# Mutating a minibinder against an Actinomadura DUF3024 protein

The starting design was a helical minibinder of 74 residues, modelled against a DUF3024 domain-containing protein from an unclassified Actinomadura. All structures and binding outcomes described here were computed, and none was measured in an experiment.

Target sequence: MTCGVWTRRTVVGATAVRLRVRTRLGRAVAMRNLRLLEVALIRKGWRCLWFHTPQPRLWVYAGSGAREVGTLVTVRAVRGGWCYYRSSAGLRRPVASCGDVGVAAELLDAHLKARLFPGTFPG

Starting design: QDEQIQRNLKYFIRKAKNYLKAKKSKKFDDSFSGFISRDDLLELVSLMIDEAKEKGINDPNIIELKSLEEELIN

Predicted complex (target, then binder):
């Protein structure tokens, strides 16, 4: 069901190049989907900050001073559509299909809350 | 547009200064170990500098943020 498992295990080479090109050419798709996610995350109480260069990114964060948490969110082409990814320390992790913006918001909310309140949630 | 970029520059300047100040403190791990890493902060600072450059903004805060970026690298 999740886009991430198949995306990470698909064919190297021609397919990966095609998906990278599609991502690069899909700026409008990324902007649209990140705007939808932004609305959902703001409703959950998160703050958002945009970067546009070289590709659209959304910095999703909350807290203040030294207790601030956040993650960068991007949109990338995958087999069968488009997927939200979060990144930390140069590693990208799939979140959910862009067709499921509510699910993506819920998963990002859970991820960031687990970092903000360690020991409150299992894992 | 330019007002939002200026606010974002100031936000990241404050974040970088707070990180460097906390790094000097003996309580560094209590404040930063689980929240925003040095590597994440460096990525954000680099993105912010690139965003300002792409928009053609000539603002003294860009110079300050570049200096803080170098301090974050060591």
């Amino acid at each position: 069901m999740t886009c991430g498992v198949w995306t990470r295990r698909t064919v190297v080479g021609a397919t990966a190049v095609r998906l990278r090109v599609r991502t690069r050419l899909g700026r409008a798709v990324a902007m649209r989907n990140l705007r939808l996610l932004e609305v959902a995350l703001i409703r959950k109480g998160w703050r958002c900050l945009w970067f546009h260069t070289p590709q659209p990114r959304l910095w999703v964060y909350a807290g203040s001073g030294a207790r601030e948490v956040g993650t960068l969110v991007t949109v990338r082409a995958v087999r069968g559509g488009w997927c939200y990814y979060r990144s930390s320390a140069g590693l990208r992790r799939p979140v959910a299909s862009c067709g499921d913006v509510g699910v993506a918001a819920e998963l990002l909310d859970a991820h960031l809350k687990a970092r903000l309140f360690p020991g409150t949630f299992p894992g | 547009q330019d007002e939002q970029i200026q606010r974002n520059l100031k936000y990241f300047i404050r974040k970088a200064k707070n990180y460097l100040k906390a790094k000097k403190s003996k309580k560094f791990d209590d404040s930063f170990s689980g929240f925003i890493s040095r590597d994440d902060l460096l990525e954000l600072v680099s993105l912010m500098i690139d965003e300002a450059k792409e928009k053609g903004i000539n603002d003294p805060n860009i110079i300050e943020l570049k200096s803080l970026e170098e301090e974050l690298i060591n």

The binder's first helix lay against target L49, F51, Y61 and E68. A loop set binder F35 against target R67, V69 and L116, and the second helix covered target F51, W59 and L72, with acidic residues at either end of that patch.

Each variant was built on the reference, the best design so far, and its mutations were kept only if it replaced that reference.

## N8->F and Y11->H

In the first helix, N8 and Y11 both rested on target L49, and Y11 also met target Y61 and hydrogen-bonded to E68. Mutating both was predicted to diminish binding sharply. F8 still touched target L49 and H11 kept L49 and Y61, but the bond to E68 disappeared. Histidine may have been too short to replace the tyrosine hydroxyl, although the bulky F8 could share responsibility.

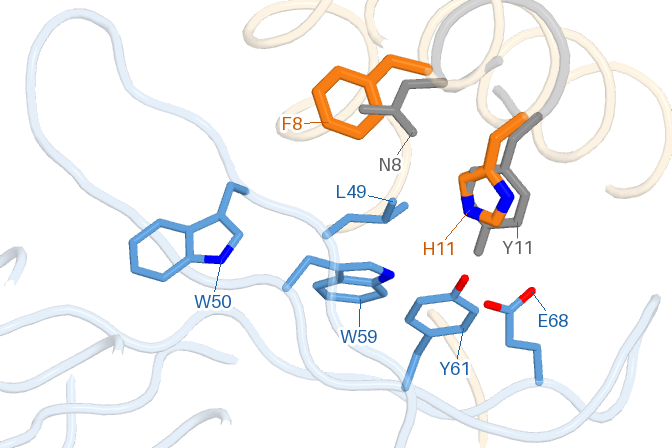
N8->F and Y11->H near target L49, Y61 and E68, with old side chains gray, new ones orange and target residues blue. The close-ups each come from a single predicted structure, whose polar contacts are dashed; the text follows the consensus of the predictions, so the two can differ.

## M48->V and E51->V

Binder M48 and E51, in the second helix, both leaned on target F51, and E51 hydrogen-bonded to target H52 and the backbone of H52 and T53. The double valine variant ranked far lower and could not be placed reliably on the target. Valine cannot make those side-chain hydrogen bonds, and its branching suits helices poorly, so either mutation could have contributed.

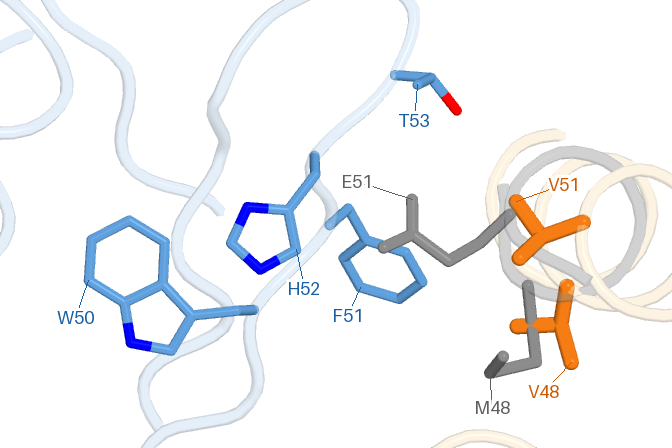
M48->V and E51->V beside target F51, H52 and T53.

## L47->E and E54->Q

Binder L47 nestled against target F51, R57 and L72, whereas E54 only grazed target T53. This variant came out far behind in the prediction, with no dependable bound arrangement. Pressing a charge against a largely hydrophobic patch was the likelier cause, despite the nearby arginine.

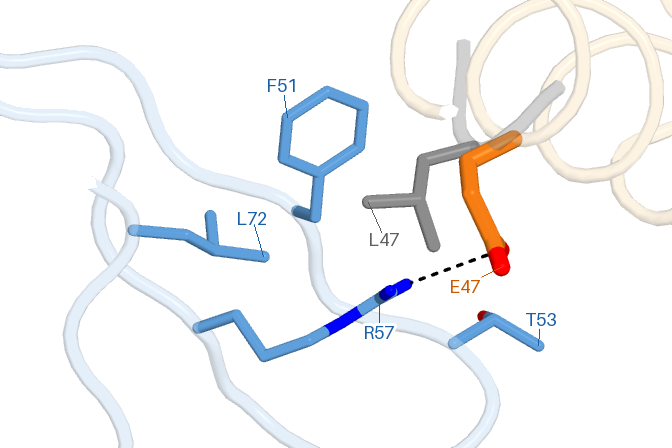
L47->E among target F51, R57 and L72.

## F35->I and E51->F

Loop residue F35 contacted target R67, V69 and L116, while binder E51 supplied the hydrogen bonds around target H52. The pair was predicted to be strongly deleterious, and its position on the target became uncertain. Losing an aromatic ring at one site and a carboxylate at the other may have loosened separate anchors.

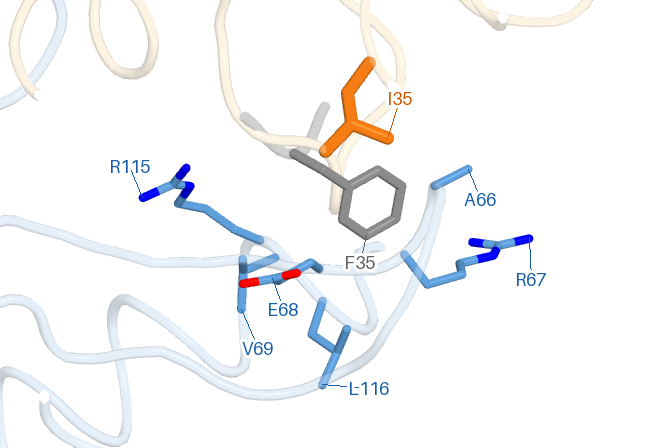
F35->I near target R67, V69 and L116.

## I36->V and E43->I

Binder I36 sat on target W59 from the loop, and E43 lay against target L72 from the second helix. The prediction was essentially unchanged. V36 still reached the tryptophan, while I43 merely brushed target L72 and G90. The loop apparently tolerated a slightly smaller branched side chain.

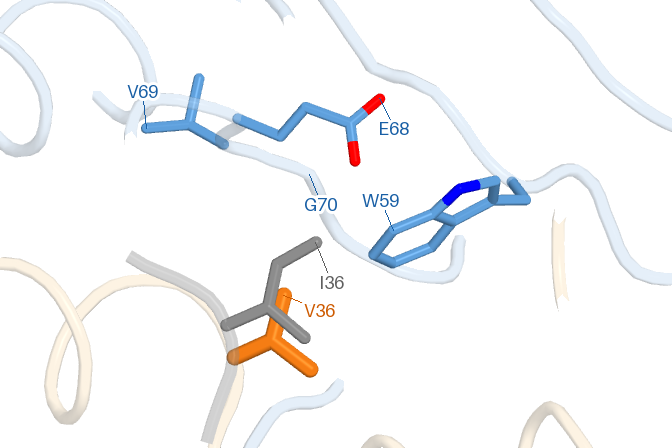
I36->V beside target W59 and V69.

## I36->M and E54->K

Here the mutations replaced I36, on target W59, and E54, at the fringe of target T53. The variant ranked lower. M36 and K54 made the same contacts as their predecessors, so the contacts left the drop unexplained. Methionine's flexibility or the charge reversal near an arginine-rich target might have mattered.

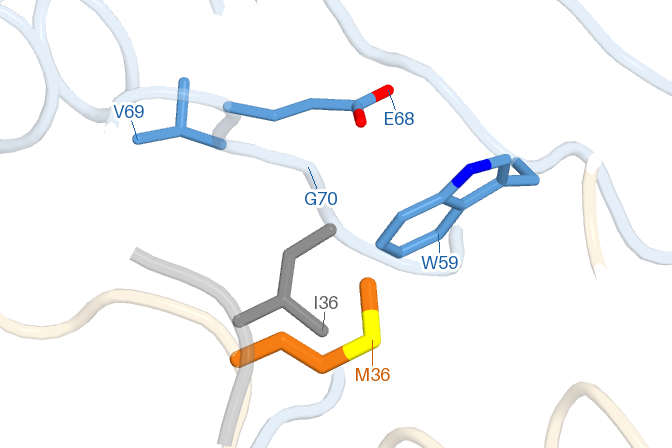
I36->M beside target W59 and V69.

## F12->M and I73->R

In the first helix, F12 lay across target L49 and F51; I73, in the third, had no lasting contact. Together the mutations were predicted to boost binding, and this variant became the reference.

M12 only skimmed target F51, and R73 stayed clear of the target. Binder E43 gained a salt bridge to target R57, while F35 lost target R67 and V69, and D40 lost its bond to target S88. The binder may have settled differently, but these mixed changes did not explain the gain or single out either mutation.

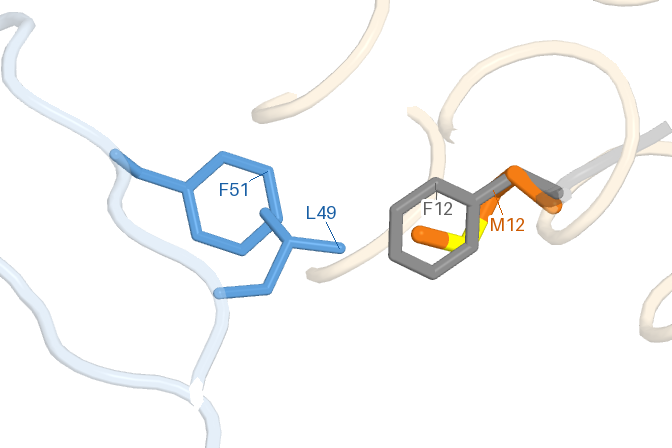
F12->M next to target L49 and F51.

## S37->T and E54->A

Loop residue S37 hardly reached target A89, and binder E54 now hydrogen-bonded to target T53. Replacing them was predicted to be neutral. T37 and A54 each made only glancing contact with the same neighbours, suggesting that the hydrogen bond from position 54 was dispensable.

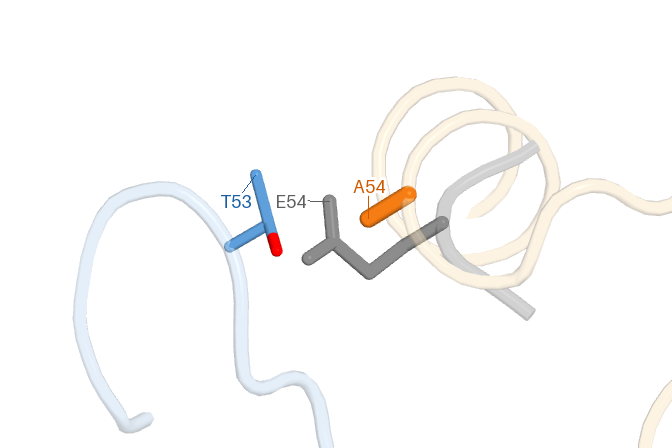
E54->A beside target T53.

## S33->W and D40->H

Binder S33 lay loosely beside target A66, R67, R115 and P118, and D40, early in the second helix, hydrogen-bonded to the backbone of target A89. Predicted binding fell steeply, and no trustworthy placement emerged. Tryptophan may have crowded the loop, or histidine may have been a poor substitute for a carboxylate that accepted a backbone hydrogen bond.

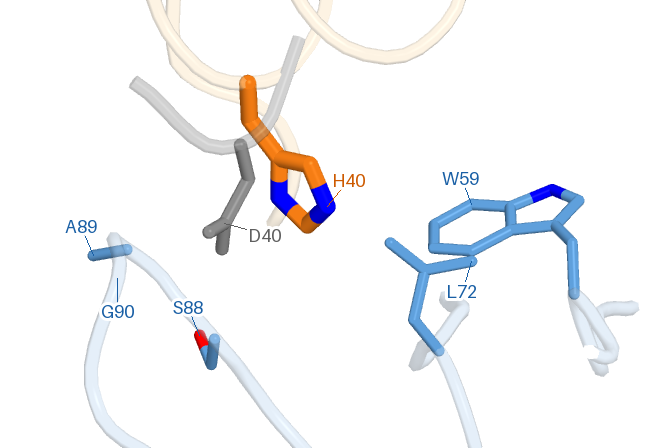
D40->H near target S88, A89 and G90.

## M48->A and E51->D

Binder M48 and E51 still rested on target F51, with E51 bonded to the side chain and backbone of target H52. Shortening both was predicted to be beneficial, making this variant the new reference.

A48 scarcely touched target F51. D51 stayed against target F51 and H52, and hydrogen-bonded to the backbone of H52 and T53 and to the T53 side chain. Meanwhile, binder N8 moved from target L49 to F51 and bonded to the W50 backbone, and binder K15 bonded to the backbone of target G65. The smaller side chains plausibly let both helices seat more closely, though their separate contributions remained unknown.

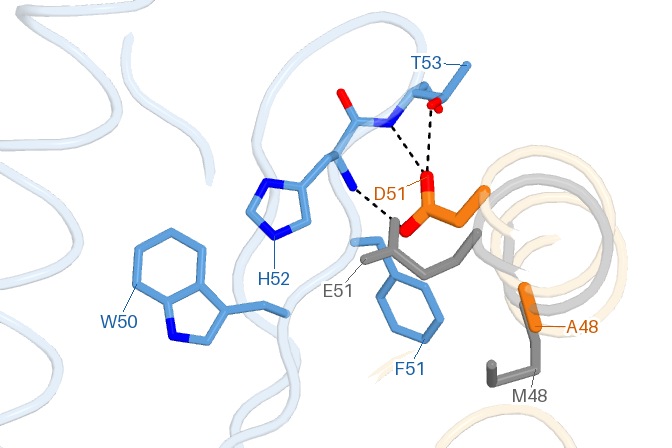
M48->A and E51->D beside target W50, F51, H52 and T53.

## M12->F and F32->G

By now binder M12 had no persistent contact, and loop residue F32 just brushed target A66. This variant ranked level with the reference. F12 regained target L49 and F51, G32 made no steady contact, and the backbone of binder G34 bonded to target R115. However, binder N8 lost target F51 and Y11 lost a hydrogen bond to target W59, so gains and losses may have cancelled.

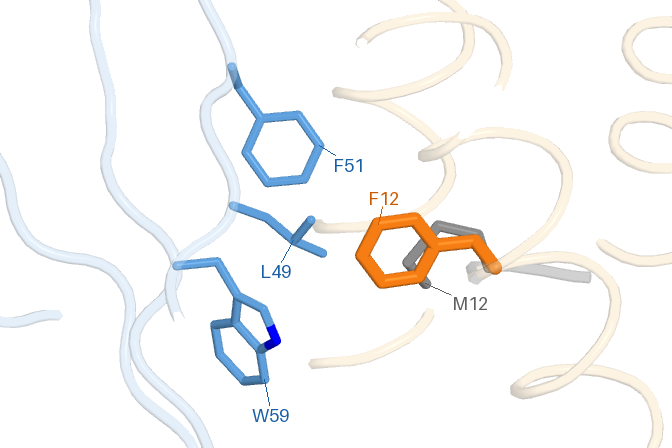
M12->F near target L49, F51 and W59.

## G34->N and E54->L

Binder G34 passed lightly by target R115, and E54 rested on target T53. The mutations made no appreciable difference to the prediction. N34 grazed target V69 and R115, and L54 kept the T53 contact, consistent with both positions lying at a forgiving rim.

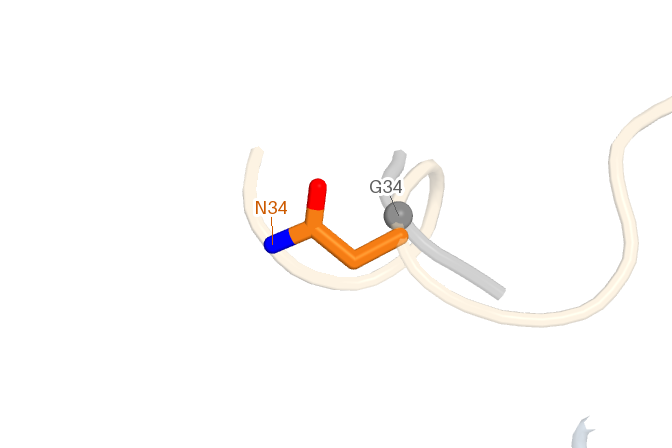
G34->N, with no target residue close enough to be drawn.

## N8->A and M12->F

Binder N8 bonded to the backbone of target W50 and touched F51, while M12 stood free of the target. The variant came out behind in the prediction. F12 again covered target L49 and F51, but A8 lost contact, and the hydrogen bonds from binder Y11 to target W59 and binder K15 to target G65 vanished. Since M12->F had been tolerated alongside F32->G, losing the asparagine amide was the more probable cause.

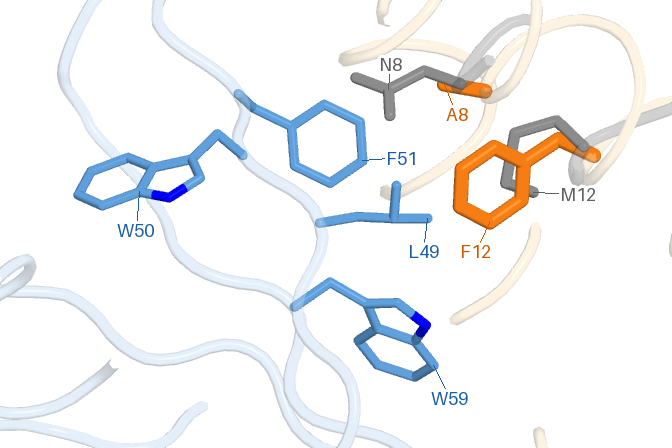
N8->A and M12->F near target L49, W50 and F51.

## F35->Y and L42->I

In this reference, binder F35 contacted target R67, E68, V69 and L116, whereas L42 in the second helix had no regular partner. The predicted effect was neutral. Y35 retained only target R67 and V69, I42 remained out of contact, and binder D40 settled against target S88. Keeping an aromatic ring seemed sufficient.

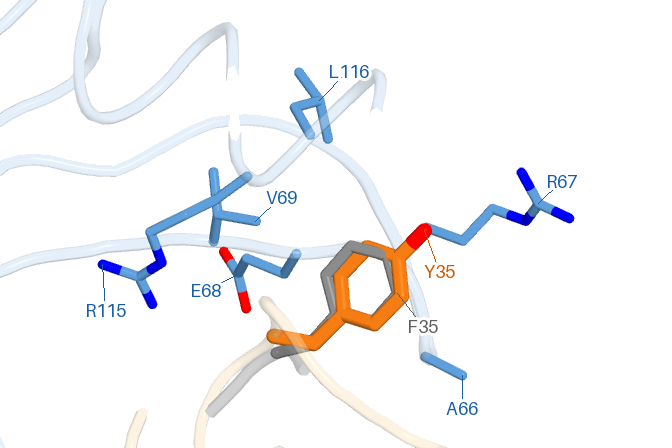
F35->Y among target R67, E68, V69 and L116.

## R7->E and N18->R

Neither R7 nor N18, both in the binder's first helix, held a steady contact. Their replacement left the ranking about where it was. E7 stayed away from the target, and R18 reached target G65 as binder K15 lost its bond there, perhaps an even exchange.

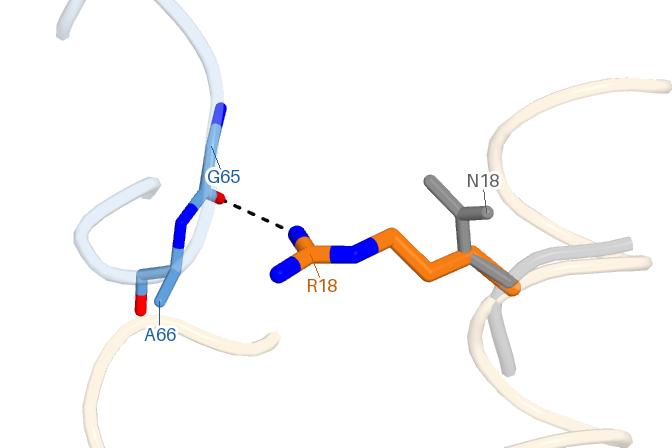
N18->R near target G65 and A66.

## F32->Y and D50->L

Binder F32 lay at the edge of target A66, and D50 in the second helix rested on target T53. This variant was predicted to bind about as well as the reference. Y32 brushed target P118, L50 kept T53, and the backbone of binder G34 bonded to target R115. The contact from position 50 apparently did not require a charge.

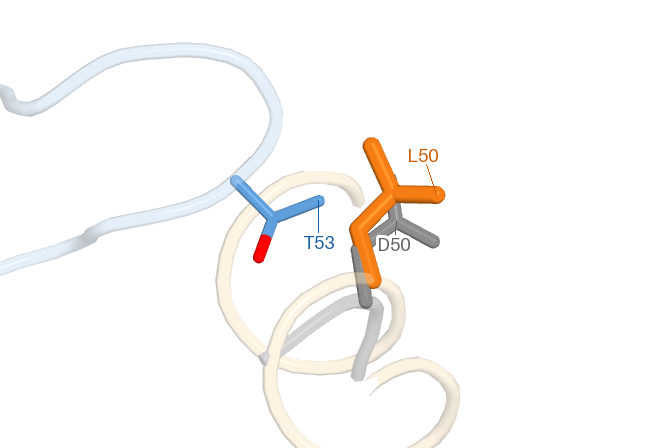
D50->L beside target T53.

## F35->Y and D40->E

Binder F35 occupied its site between target R67 and L116, and D40 hydrogen-bonded to target S88 and the A89 backbone. The variant came out even in the prediction. Y35 touched target V69 and hydrogen-bonded to R67. E40 kept target S88 and formed a salt bridge with R115 but gave up A89, while binder I36 lost target E68. The longer acid seemed to trade partners without a net benefit.

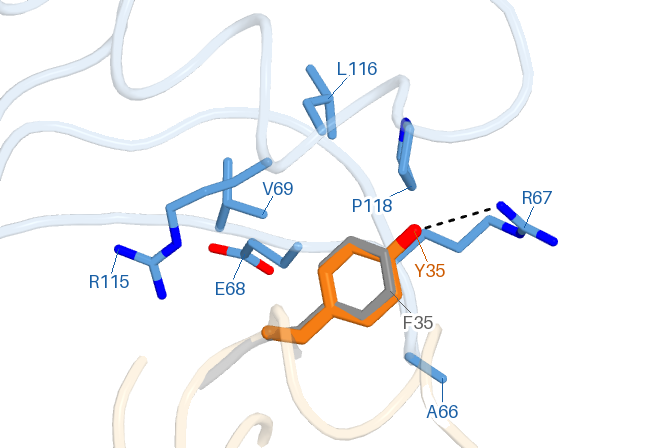
F35->Y near target R67, V69 and R115.

## K15->R and L47->F

Binder K15 formed a salt bridge with target E68 and bonded to the G65 backbone, while binder L47 sat against target F51, R57 and L72. These mutations were predicted to be neutral. R15 preserved the salt bridge but lost the backbone bond. F47 kept all of leucine's partners, although binder E43 and L44 lost target L72. The larger ring may have displaced its neighbours' packing instead of adding to it.

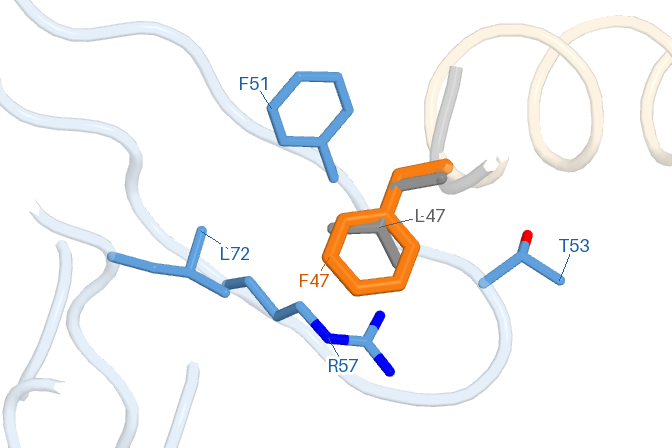
L47->F among target F51, R57 and L72.

## The final design and what the target favors

The best design carried F12->M, M48->A, E51->D and I73->R. It ranked far higher than the start, with a confidently predicted interface.

Final design: QDEQIQRNLKYMIRKAKNYLKAKKSKKFDDSFSGFISRDDLLELVSLAIDDAKEKGINDPNIIELKSLEEELRN

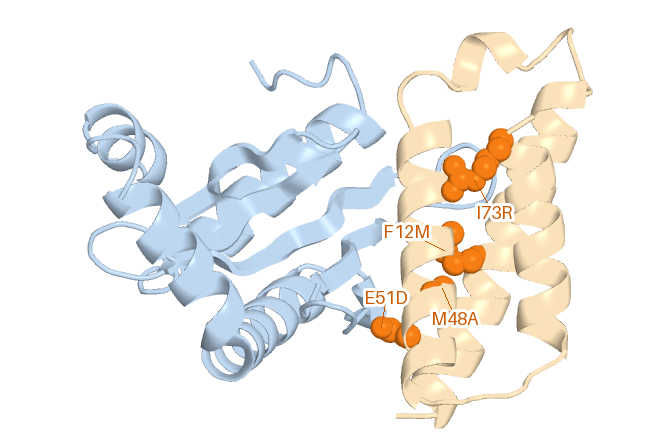
The final complex, with the target pale blue, the binder pale orange and side chains that differ from the start shown as orange spheres.

Because mutations came in pairs, the preferences of single positions remain inferences. The predictions favor hydrophobic binder residues over target F51, W59 and L72: isoleucine or valine at 36, leucine or phenylalanine at 47, and the unvaried L44. They also favor an aromatic ring at binder position 35, against target R67 and V69.

Around that core, the favored design uses polar anchors. Binder N8 meets the target W50 backbone, while binder Y11 and a basic residue at 15 engage target E68. An acid at binder position 40 reaches target S88, and binder D51, paired with a small A48, holds target H52 and T53.

The predictions argue against a charge at binder position 47, hydrophobic replacements at 51, and giving up N8, Y11 or the acid at 40. Extra bulk at 33 and the pairing of M36 with K54 are also best avoided. Peripheral binder positions such as 32, 34, 37 and 50 appear tolerant, but the substitutions tried there brought no predicted gain.